# Reshaping a nanobody's interface with CcmE

The starting design was a 122-residue nanobody, modelled against the bacterial cytochrome c maturation protein CcmE. All three of its binding loops, the CDRs, reached the target.

Target sequence: MMRLRARYWLGGLALGGFIALGISALESTAVPYVSIGEAVRSGARVQVKGTWVREIPPVYESQANLFRFVLQDEHGDRIPVVYAGAKPNNFELAESIVVRGRVIQGELHAEHILMKCPSKYEGGAPLPQ

Starting nanobody: QVQLQESGGGSVQPGGSLTLSCAASGYTFSIYEMGWFRQAPGKENEGVAAIRAGGGSTTYADSVKGRFTISRDNAKDTVYLRMNSLKPEDTAIYYCASGILYYSGSLKPTYWGQGTQVTVSS

A model of the two together, with the target as the first chain:
């Protein structure tokens, strides 16, 4: 027969195991925000926050279904972004852009483009992610 | 595939001028930063000049400031290096490069051209 104290210790170990699994799952799905310099150095899956460089028109390559633009981060560094898809609606209106992806051969290959529009367009709320 | 092809190299007397061209193909030239590097015999590769994708913003090595001018023509997918007041020390193989131009002015190359020889001698 297990003693009452042993039963509490077994329950504590099970709870600790679930918490550790939960933390591990969150860490494995977390995508860090990094500068362009860090994105280039690591080659890892990252998020880069910045703005579209307006003096450089974006390019849509219809045959390949590729949308390309230049992202500038807070440090003033710039990187070409490539996205498999058309130009997002209201792209030119975004206050900021978050690109999630990885740098391959000097291009940030986007899997997601998240845009933050002016809050007055959304009644004071940021664009949902 | 990305290709960068330099041209305009040659021999010139000290004090002369030369303009290098680099024709790019196989990518969307207008969104990439460009630069020039050189390698003299027995010396390490050095950055010479760089230009942002939108044009206008340029950086230069101290050894060439005031003498060299980088420019680009996005309609022709071409970057240029105008070299004035050439010195024997400018003798090198000049390479066109494409990459990421940091705000510091440093270019991290991703693609290289084959190079063109510039010789400055009497």
């Amino acid at each position: 027969m297990m003693r009452l104290r042993a039963r509490y210790w077994l329950g504590g170990l099970a709870l600790g195991g679930f918490i550790a699994l939960g933390i591990s799952a969150l860490e494995s799905t977390a995508v860090p925000y990094v500068s362009i310099g860090e994105a280039v150095r690591s080659g890892a899956r990252v998020q880069v926050k910045g703005t579209w460089v307006r003096e450089i028109p974006p390019v849509y390559e219809s045959q390949a279904n590729l949308f390309r633009f230049v992202l500038q981060d807070e440090h003033g560094d710039r990187i070409p972004v490539v996205y498999a898809g058309a130009k997002p609606n209201n792209f030119e209106l975004a206050e900021s852009i978050v690109v999630r992806g990885r740098v391959i051969q000097g291009e940030l290959h986007a899997e997601h483009i998240l845009m933050k529009c002016p809050s007055k367009y959304e009644g004071g709320a940021p664009l949902p992610q | 595939q990305v290709q960068l092809q330099e041209s305009g190299g040659g021999s010139v007397q000290p004090g002369g001028s030369l303009t290098l061209s680099c024709a790019a193909s196989g990518y969307t030239f207008s969104i990439y930063e460009m630069g020039w590097f050189r390698q003299a015999p027995g010396k390490e590769n050095e950055g010479v000049a760089a230009i942002r994708a939108g044009g206008g913003s340029t950086t230069y090595a101290d050894s060439v400031k005031g003498r060299f001018t980088i420019s680009r023509d996005n309609a022709k997918d071409t970057v240029y290096l105008r070299m004035n007041s050439l010195k024997p020390e400018d003798t090198a193989i000049y390479y066109c490069a494409s990459g990421i131009l940091y705000y510091s002015g440093s270019l991290k190359p991703t693609y290289w051209g084959q190079g063109t020889q510039v010789t400055v001698s009497s």

Residues are numbered sequentially along each chain, without an antibody numbering scheme. The structures and outcomes were all computed rather than measured, so any effect on binding is at best an informed guess.

CDR1 lay across the target's strands. Its Thr28 met the target's Val59 and Glu61, Ile31 rested against Arg68, Val70 and Pro80, and Tyr32 reached Pro80 and Glu107. From CDR2, Arg52 hydrogen-bonded to the backbone of the target's Gly76.

CDR3 covered the rest. Its Ile100 sat among the target's Val40, Ile79 and Gly106, while Tyr102 and Tyr103 met the target's Asp77 and Gly76. The nanobody's Lys108 and Thr110 touched the target's Val40 and Gln105, respectively.

Each round made one replacement in the nanobody and compared the result with the incumbent, the best design up to that point.

## Round 1: Y102N

Tyr102 in CDR3, which rested against the target's Asp77, became asparagine. The variant ranked far lower and had no reliable placement on the target. Asparagine can form hydrogen bonds, but it offers little of the ring's broad surface, which may have been what steadied this loop.

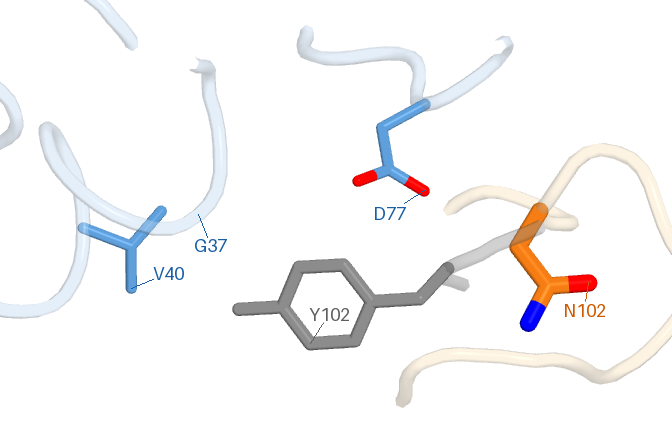
Y102N near the target's Gly37, Val40 and Asp77, with the old side chain in gray, the new one in orange and target residues in blue. In every panel, a dashed line is a polar contact in that particular model; the text follows the consensus of the predictions, so the two can differ.

## Round 2: T110I

Isoleucine replaced Thr110, the CDR3 residue lying against the target's Gln105. The modelled interface deteriorated sharply, leaving the nanobody's position uncertain. Both side chains are branched, but isoleucine is larger and has no hydroxyl, so it may have been a poor neighbor for a polar glutamine.

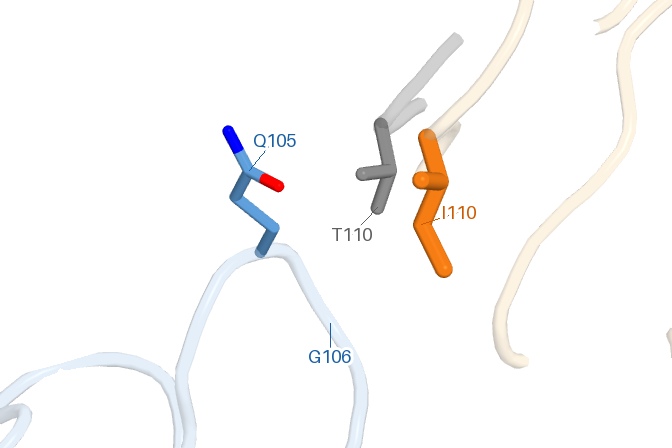
T110I beside the target's Gln105 and Gly106.

## Round 3: Y32Q

Tyr32 in CDR1 touched the target's Pro80 and Glu107 and hydrogen-bonded to the latter. With glutamine in its place, the design ranked about level, and the incumbent stayed.

Gln32 only grazed those two residues, and the nanobody's Ile100 lost its contact with the target's Val40. The tyrosine's interactions apparently mattered less than their tidy appearance suggested.

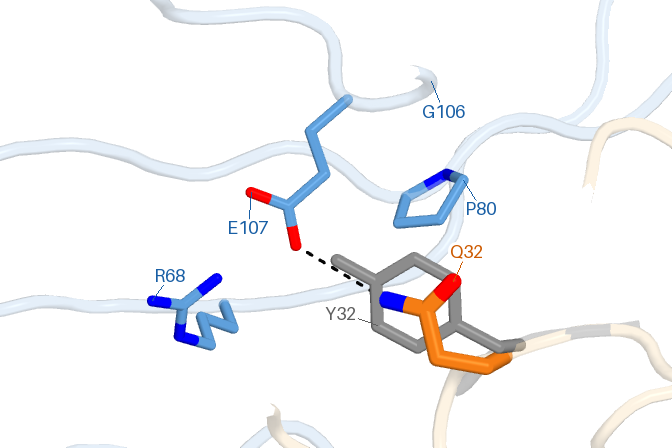
Y32Q with the target's Arg68, Pro80, Gly106 and Glu107.

## Round 4: Y102R

This replacement put arginine where the nanobody's Tyr102 leaned on the target's Asp77. It came out far behind in the prediction, with no dependable binding arrangement. A positive charge could in principle pair with the aspartate, but alongside the asparagine result, this suggested that the site valued a flat, rigid ring over a polar partner.

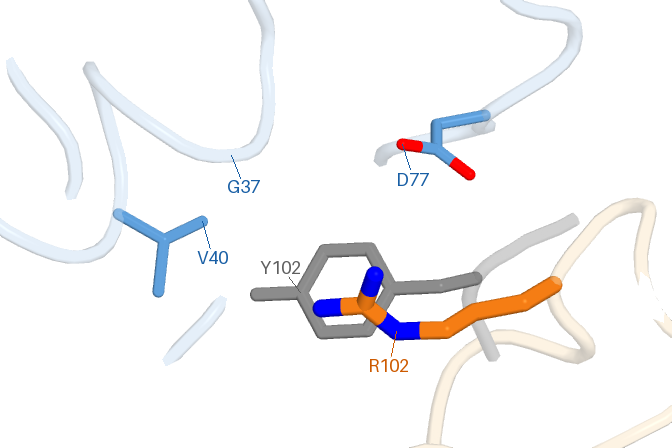
Y102R near the target's Gly37, Val40 and Asp77.

## Round 5: R52K

Arg52 in CDR2 was changed to lysine. It had hydrogen-bonded to the backbone of the target's Gly76 and lain against Arg78, despite their shared positive charge.

The replacement was expected to hurt, and the complex could not be placed with confidence. Lysine keeps the charge but lacks arginine's flat guanidinium group, which can stack against another arginine while donating hydrogen bonds. That geometry was probably the useful part.

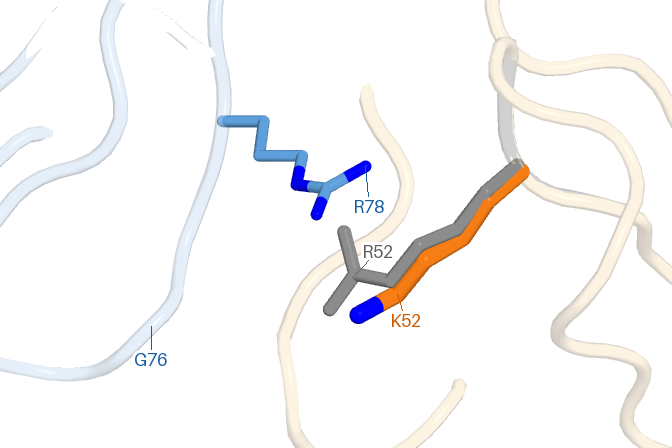
R52K alongside the target's Gly76 and Arg78.

## Round 6: S30A

Ser30 in CDR1, which just brushed the target's Ile56 and Val59, became alanine. The design ranked lower. Ala30 kept only a faint contact with Ile56, and the neighboring Ile31 lost its hold on the target's Val70. The serine hydroxyl may have helped position the loop even though it did little at the interface directly.

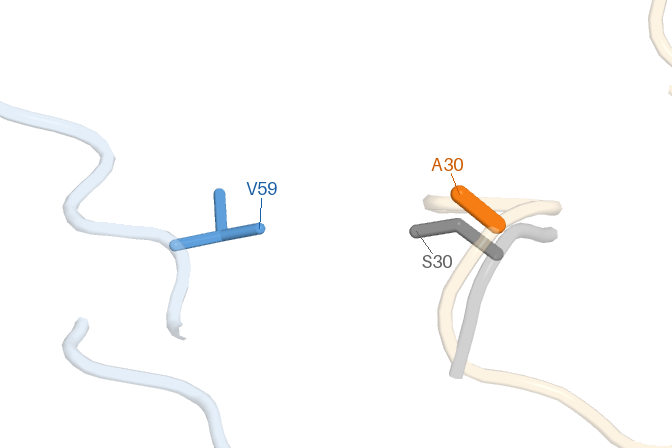
S30A near the target's Val59.

## Round 7: I100L

Leucine was tried in place of Ile100, the CDR3 residue nestled among the target's Val40, Ile79 and Gly106. The modelled interface deteriorated badly, and no trustworthy placement emerged. The two side chains contain the same atoms, but isoleucine branches closer to the backbone. This largely hydrophobic site seemed to be sensitive to shape as well as greasiness.

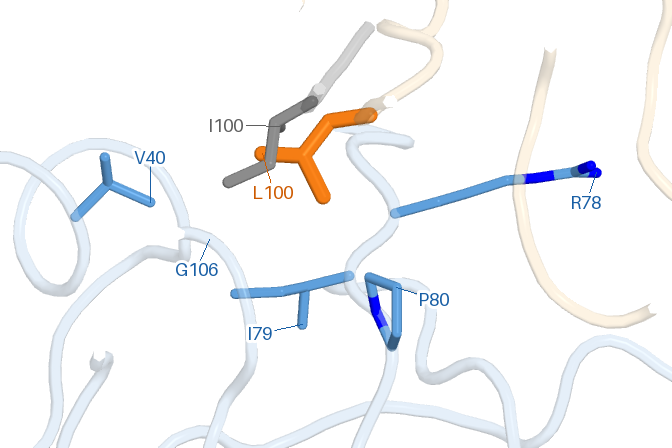
I100L among the target's Val40, Arg78, Ile79, Pro80 and Gly106.

## Round 8: E33D

Glu33 in CDR1 made only a glancing contact with the target's Arg78, and it was shortened to aspartate. The variant came out ahead in the prediction and became the incumbent.

Asp33 had no consistent contact with the target, so the contacts did not explain the gain. One possibility is that the shorter side chain left more room for nearby residues while keeping a negative charge in the area.

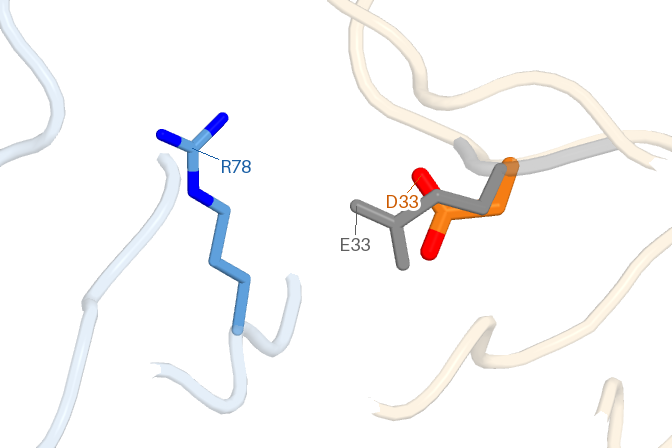
E33D near the target's Arg78.

## Round 9: T28R

On the design now carrying Asp33, arginine replaced Thr28 in CDR1. The threonine had touched the target's Val59 and hydrogen-bonded to Glu61.

The variant ranked much lower, and its position on the target was unresolved. Although arginine complements glutamate in charge, it was plausibly too long for a spot where compact threonine could meet both neighbors at once.

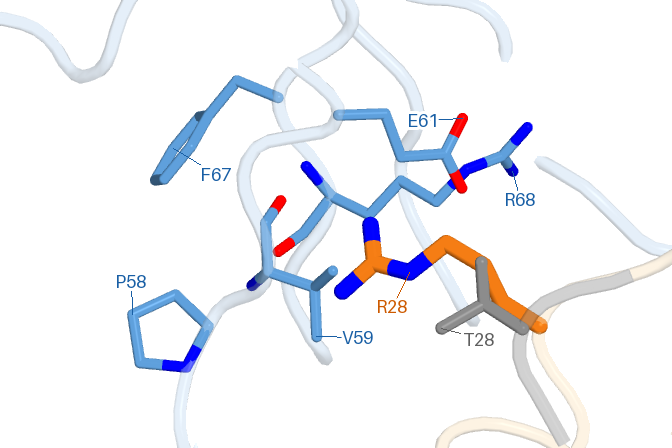
T28R, with the variant laid onto the earlier design's pose, near the target's Pro58, Val59, Glu61, Phe67 and Arg68.

## Round 10: T28E

Glutamate was next at the nanobody's position 28, again replacing the threonine that met the target's Val59 and Glu61. This was expected to hurt. Glu28 made no lasting target contact, and the nanobody's Arg52 no longer lay against the target's Arg78.

Repulsion from Glu61 may have contributed. Since long side chains of both charges fell behind, however, losing threonine's close fit was the simpler explanation.

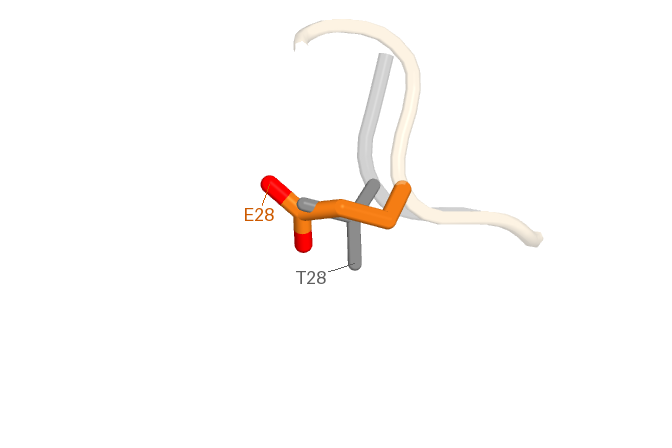
T28E, with the old binder laid onto the new pose and no target residue close enough to be drawn.

## Round 11: Y111F

In the incumbent, Tyr111 of CDR3 hydrogen-bonded to the target's Gln105. Replacing it with phenylalanine removed only the hydroxyl. The design came out well behind in the prediction, and Phe111 had no stable contact with the target. Because the ring was preserved, the hydroxyl and its hydrogen bond were the likeliest source of the difference.

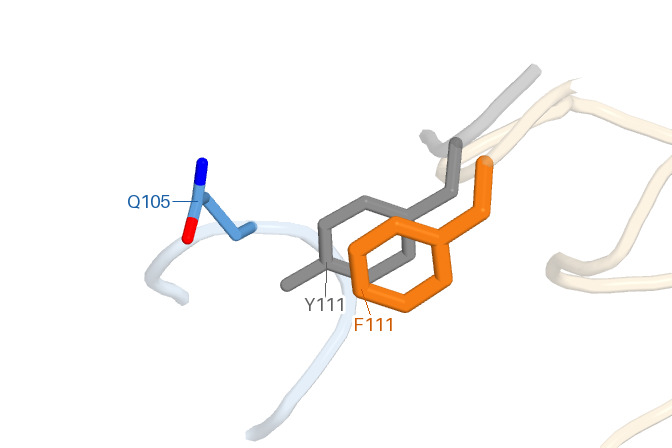
Y111F beside the target's Gln105.

## Round 12: Y111P

Proline then took the place of the same Tyr111, the nanobody's hydrogen-bond partner for the target's Gln105. The variant ranked far lower, without a convincing docked position. Like phenylalanine, proline could not supply the hydroxyl. It also restricts the backbone, which may have disturbed the base of CDR3.

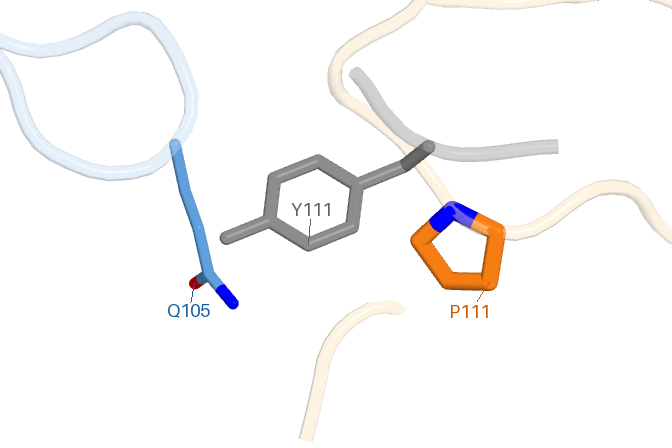
Y111P beside the target's Gln105.

## Round 13: I100Q

Ile100 of CDR3, which in this incumbent contacted the target's Ile79 and Gly106, became glutamine. The replacement was expected to hurt considerably, and the modelled placement was unreliable. A flexible, polar side chain is a poor match for a nonpolar patch. Together with the leucine result, this pointed to a need for isoleucine's particular shape.

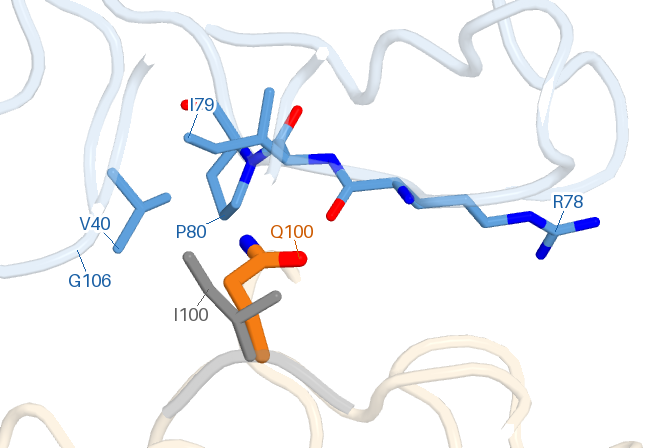
I100Q, with the variant laid onto the earlier design's pose, among the target's Val40, Arg78, Ile79, Pro80 and Gly106.

## Round 14: I31L

Ile31 in CDR1 sat against the target's Arg68, Val70 and Pro80, and it was replaced with leucine. The modelled interface improved, and Leu31 joined Asp33 in the new incumbent.

Leucine kept the contacts with Arg68 and Val70 but gave up Pro80. Its branch lies farther from the backbone, which may have let it settle more comfortably against the valine and the nonpolar stem of the arginine. The same swap had been costly at position 100, so its value depended on the surroundings.

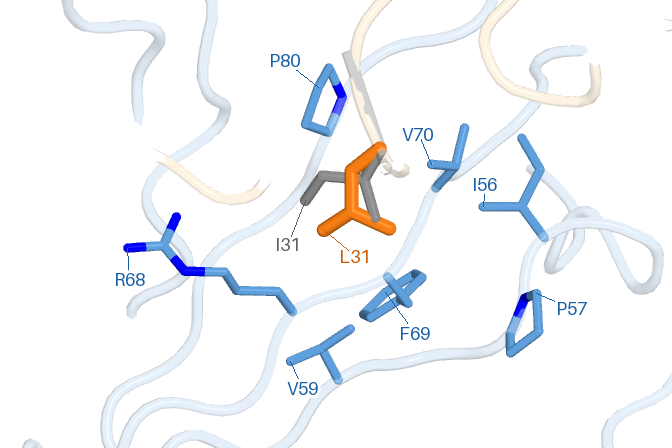
I31L with the target's Ile56, Pro57, Val59, Arg68, Phe69, Val70 and Pro80.

## Round 15: G54F

Gly54 in CDR2, in light contact with the target's Ile56, became phenylalanine. The design ranked much lower, even though the ring lay against the target's Glu55 and Ile56. The new contacts did not account for that. Glycine permits backbone turns that other residues resist, so the loop may have been strained or crowded.

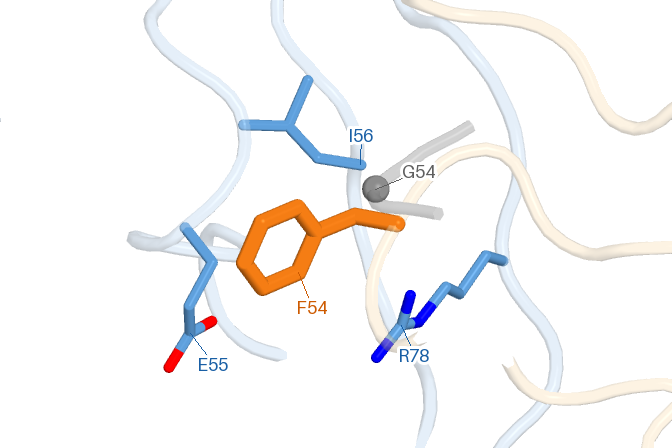
G54F near the target's Glu55, Ile56 and Arg78.

## Round 16: L31Y

Tyrosine replaced the nanobody's Leu31, which rested on the target's Arg68 and Val70. The variant came out far behind in the prediction.

Tyr31 touched the target's Ile56, Arg68, Phe69, Val70 and Pro80, and hydrogen-bonded to the backbone of Pro57, Val59 and Arg68. Meanwhile, the nanobody's Thr28 lost its hydrogen bond to the target's Glu61. Accommodating the large ring may have shifted CDR1, at a cost that the extra contacts did not repay.

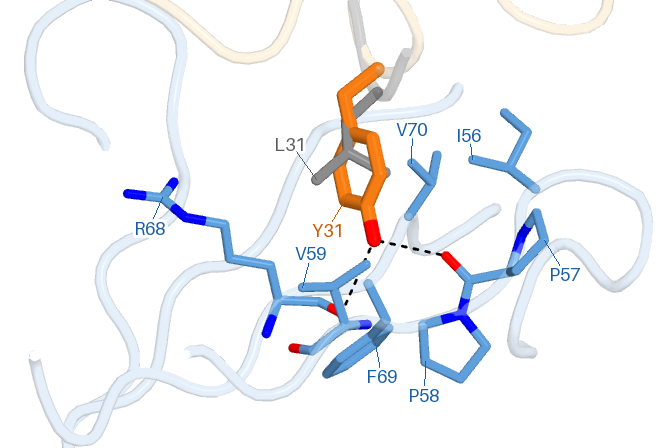
L31Y with the target's Ile56, Pro57, Pro58, Val59, Arg68, Phe69 and Val70.

## Round 17: Y103I

Tyr103 in CDR3 lay against the target's Gly76 and made a backbone hydrogen bond to Asp77. With isoleucine there, the design ranked higher and took over as the incumbent.

Ile103 kept both interactions, so the contacts alone did not explain the improvement. A backbone hydrogen bond needs no aromatic ring, and isoleucine's preference for an extended backbone may have helped hold it in place.

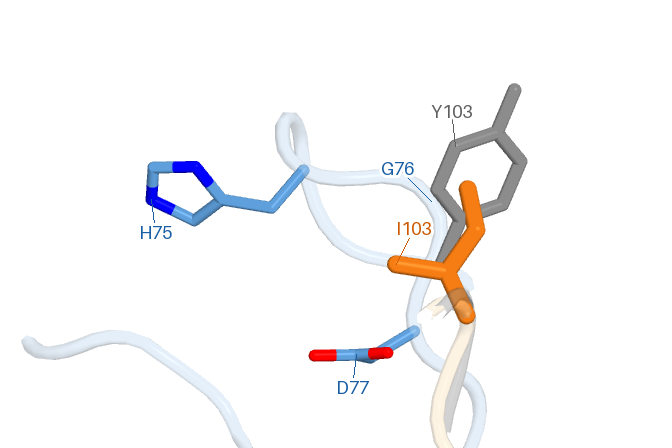
Y103I beside the target's His75, Gly76 and Asp77.

## The final design

The best design carried I31L, E33D and Y103I. It ranked far higher than the start, and its interface was predicted with confidence.

Final nanobody: QVQLQESGGGSVQPGGSLTLSCAASGYTFSLYDMGWFRQAPGKENEGVAAIRAGGGSTTYADSVKGRFTISRDNAKDTVYLRMNSLKPEDTAIYYCASGILYISGSLKPTYWGQGTQVTVSS

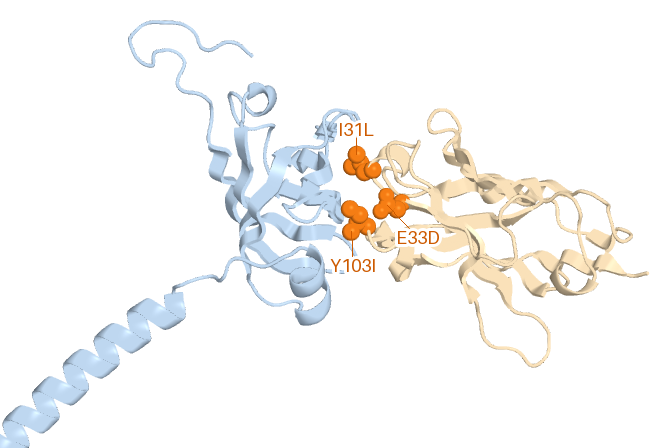
The whole final complex, with the target in pale blue, the nanobody in pale orange and the side chains that differ from the start as orange spheres.

## What CcmE wants from a binder

In CDR3, the predictions favored isoleucine at position 100 against the target's Ile79 and Gly106, and tyrosine at 102 against Asp77. Isoleucine suited 103, where the backbone supplied the hydrogen bond. Near the target's Gln105, they favored hydroxyl-bearing Thr110 and Tyr111, although the latter was not among the final model's main contacts. The nanobody's Lys108 stayed against the target's Val40 but was never varied.

In CDR1, they favored compact Thr28 by the target's Val59 and Glu61, serine at 30, leucine at 31 against the target's Arg68 and Val70, and the shorter acid at 33. Position 32 tolerated glutamine. In CDR2, arginine was preferred at 52, beside the target's Gly76 and Arg78, and glycine at 54.

The predictions argued against long charged side chains at nanobody position 28, bulky rings at 31 and 54, and even conservative swaps at 52, 100 and 111. Overall, they favored modest adjustments of shape that preserved the existing hydrogen bonds over added bulk or charge.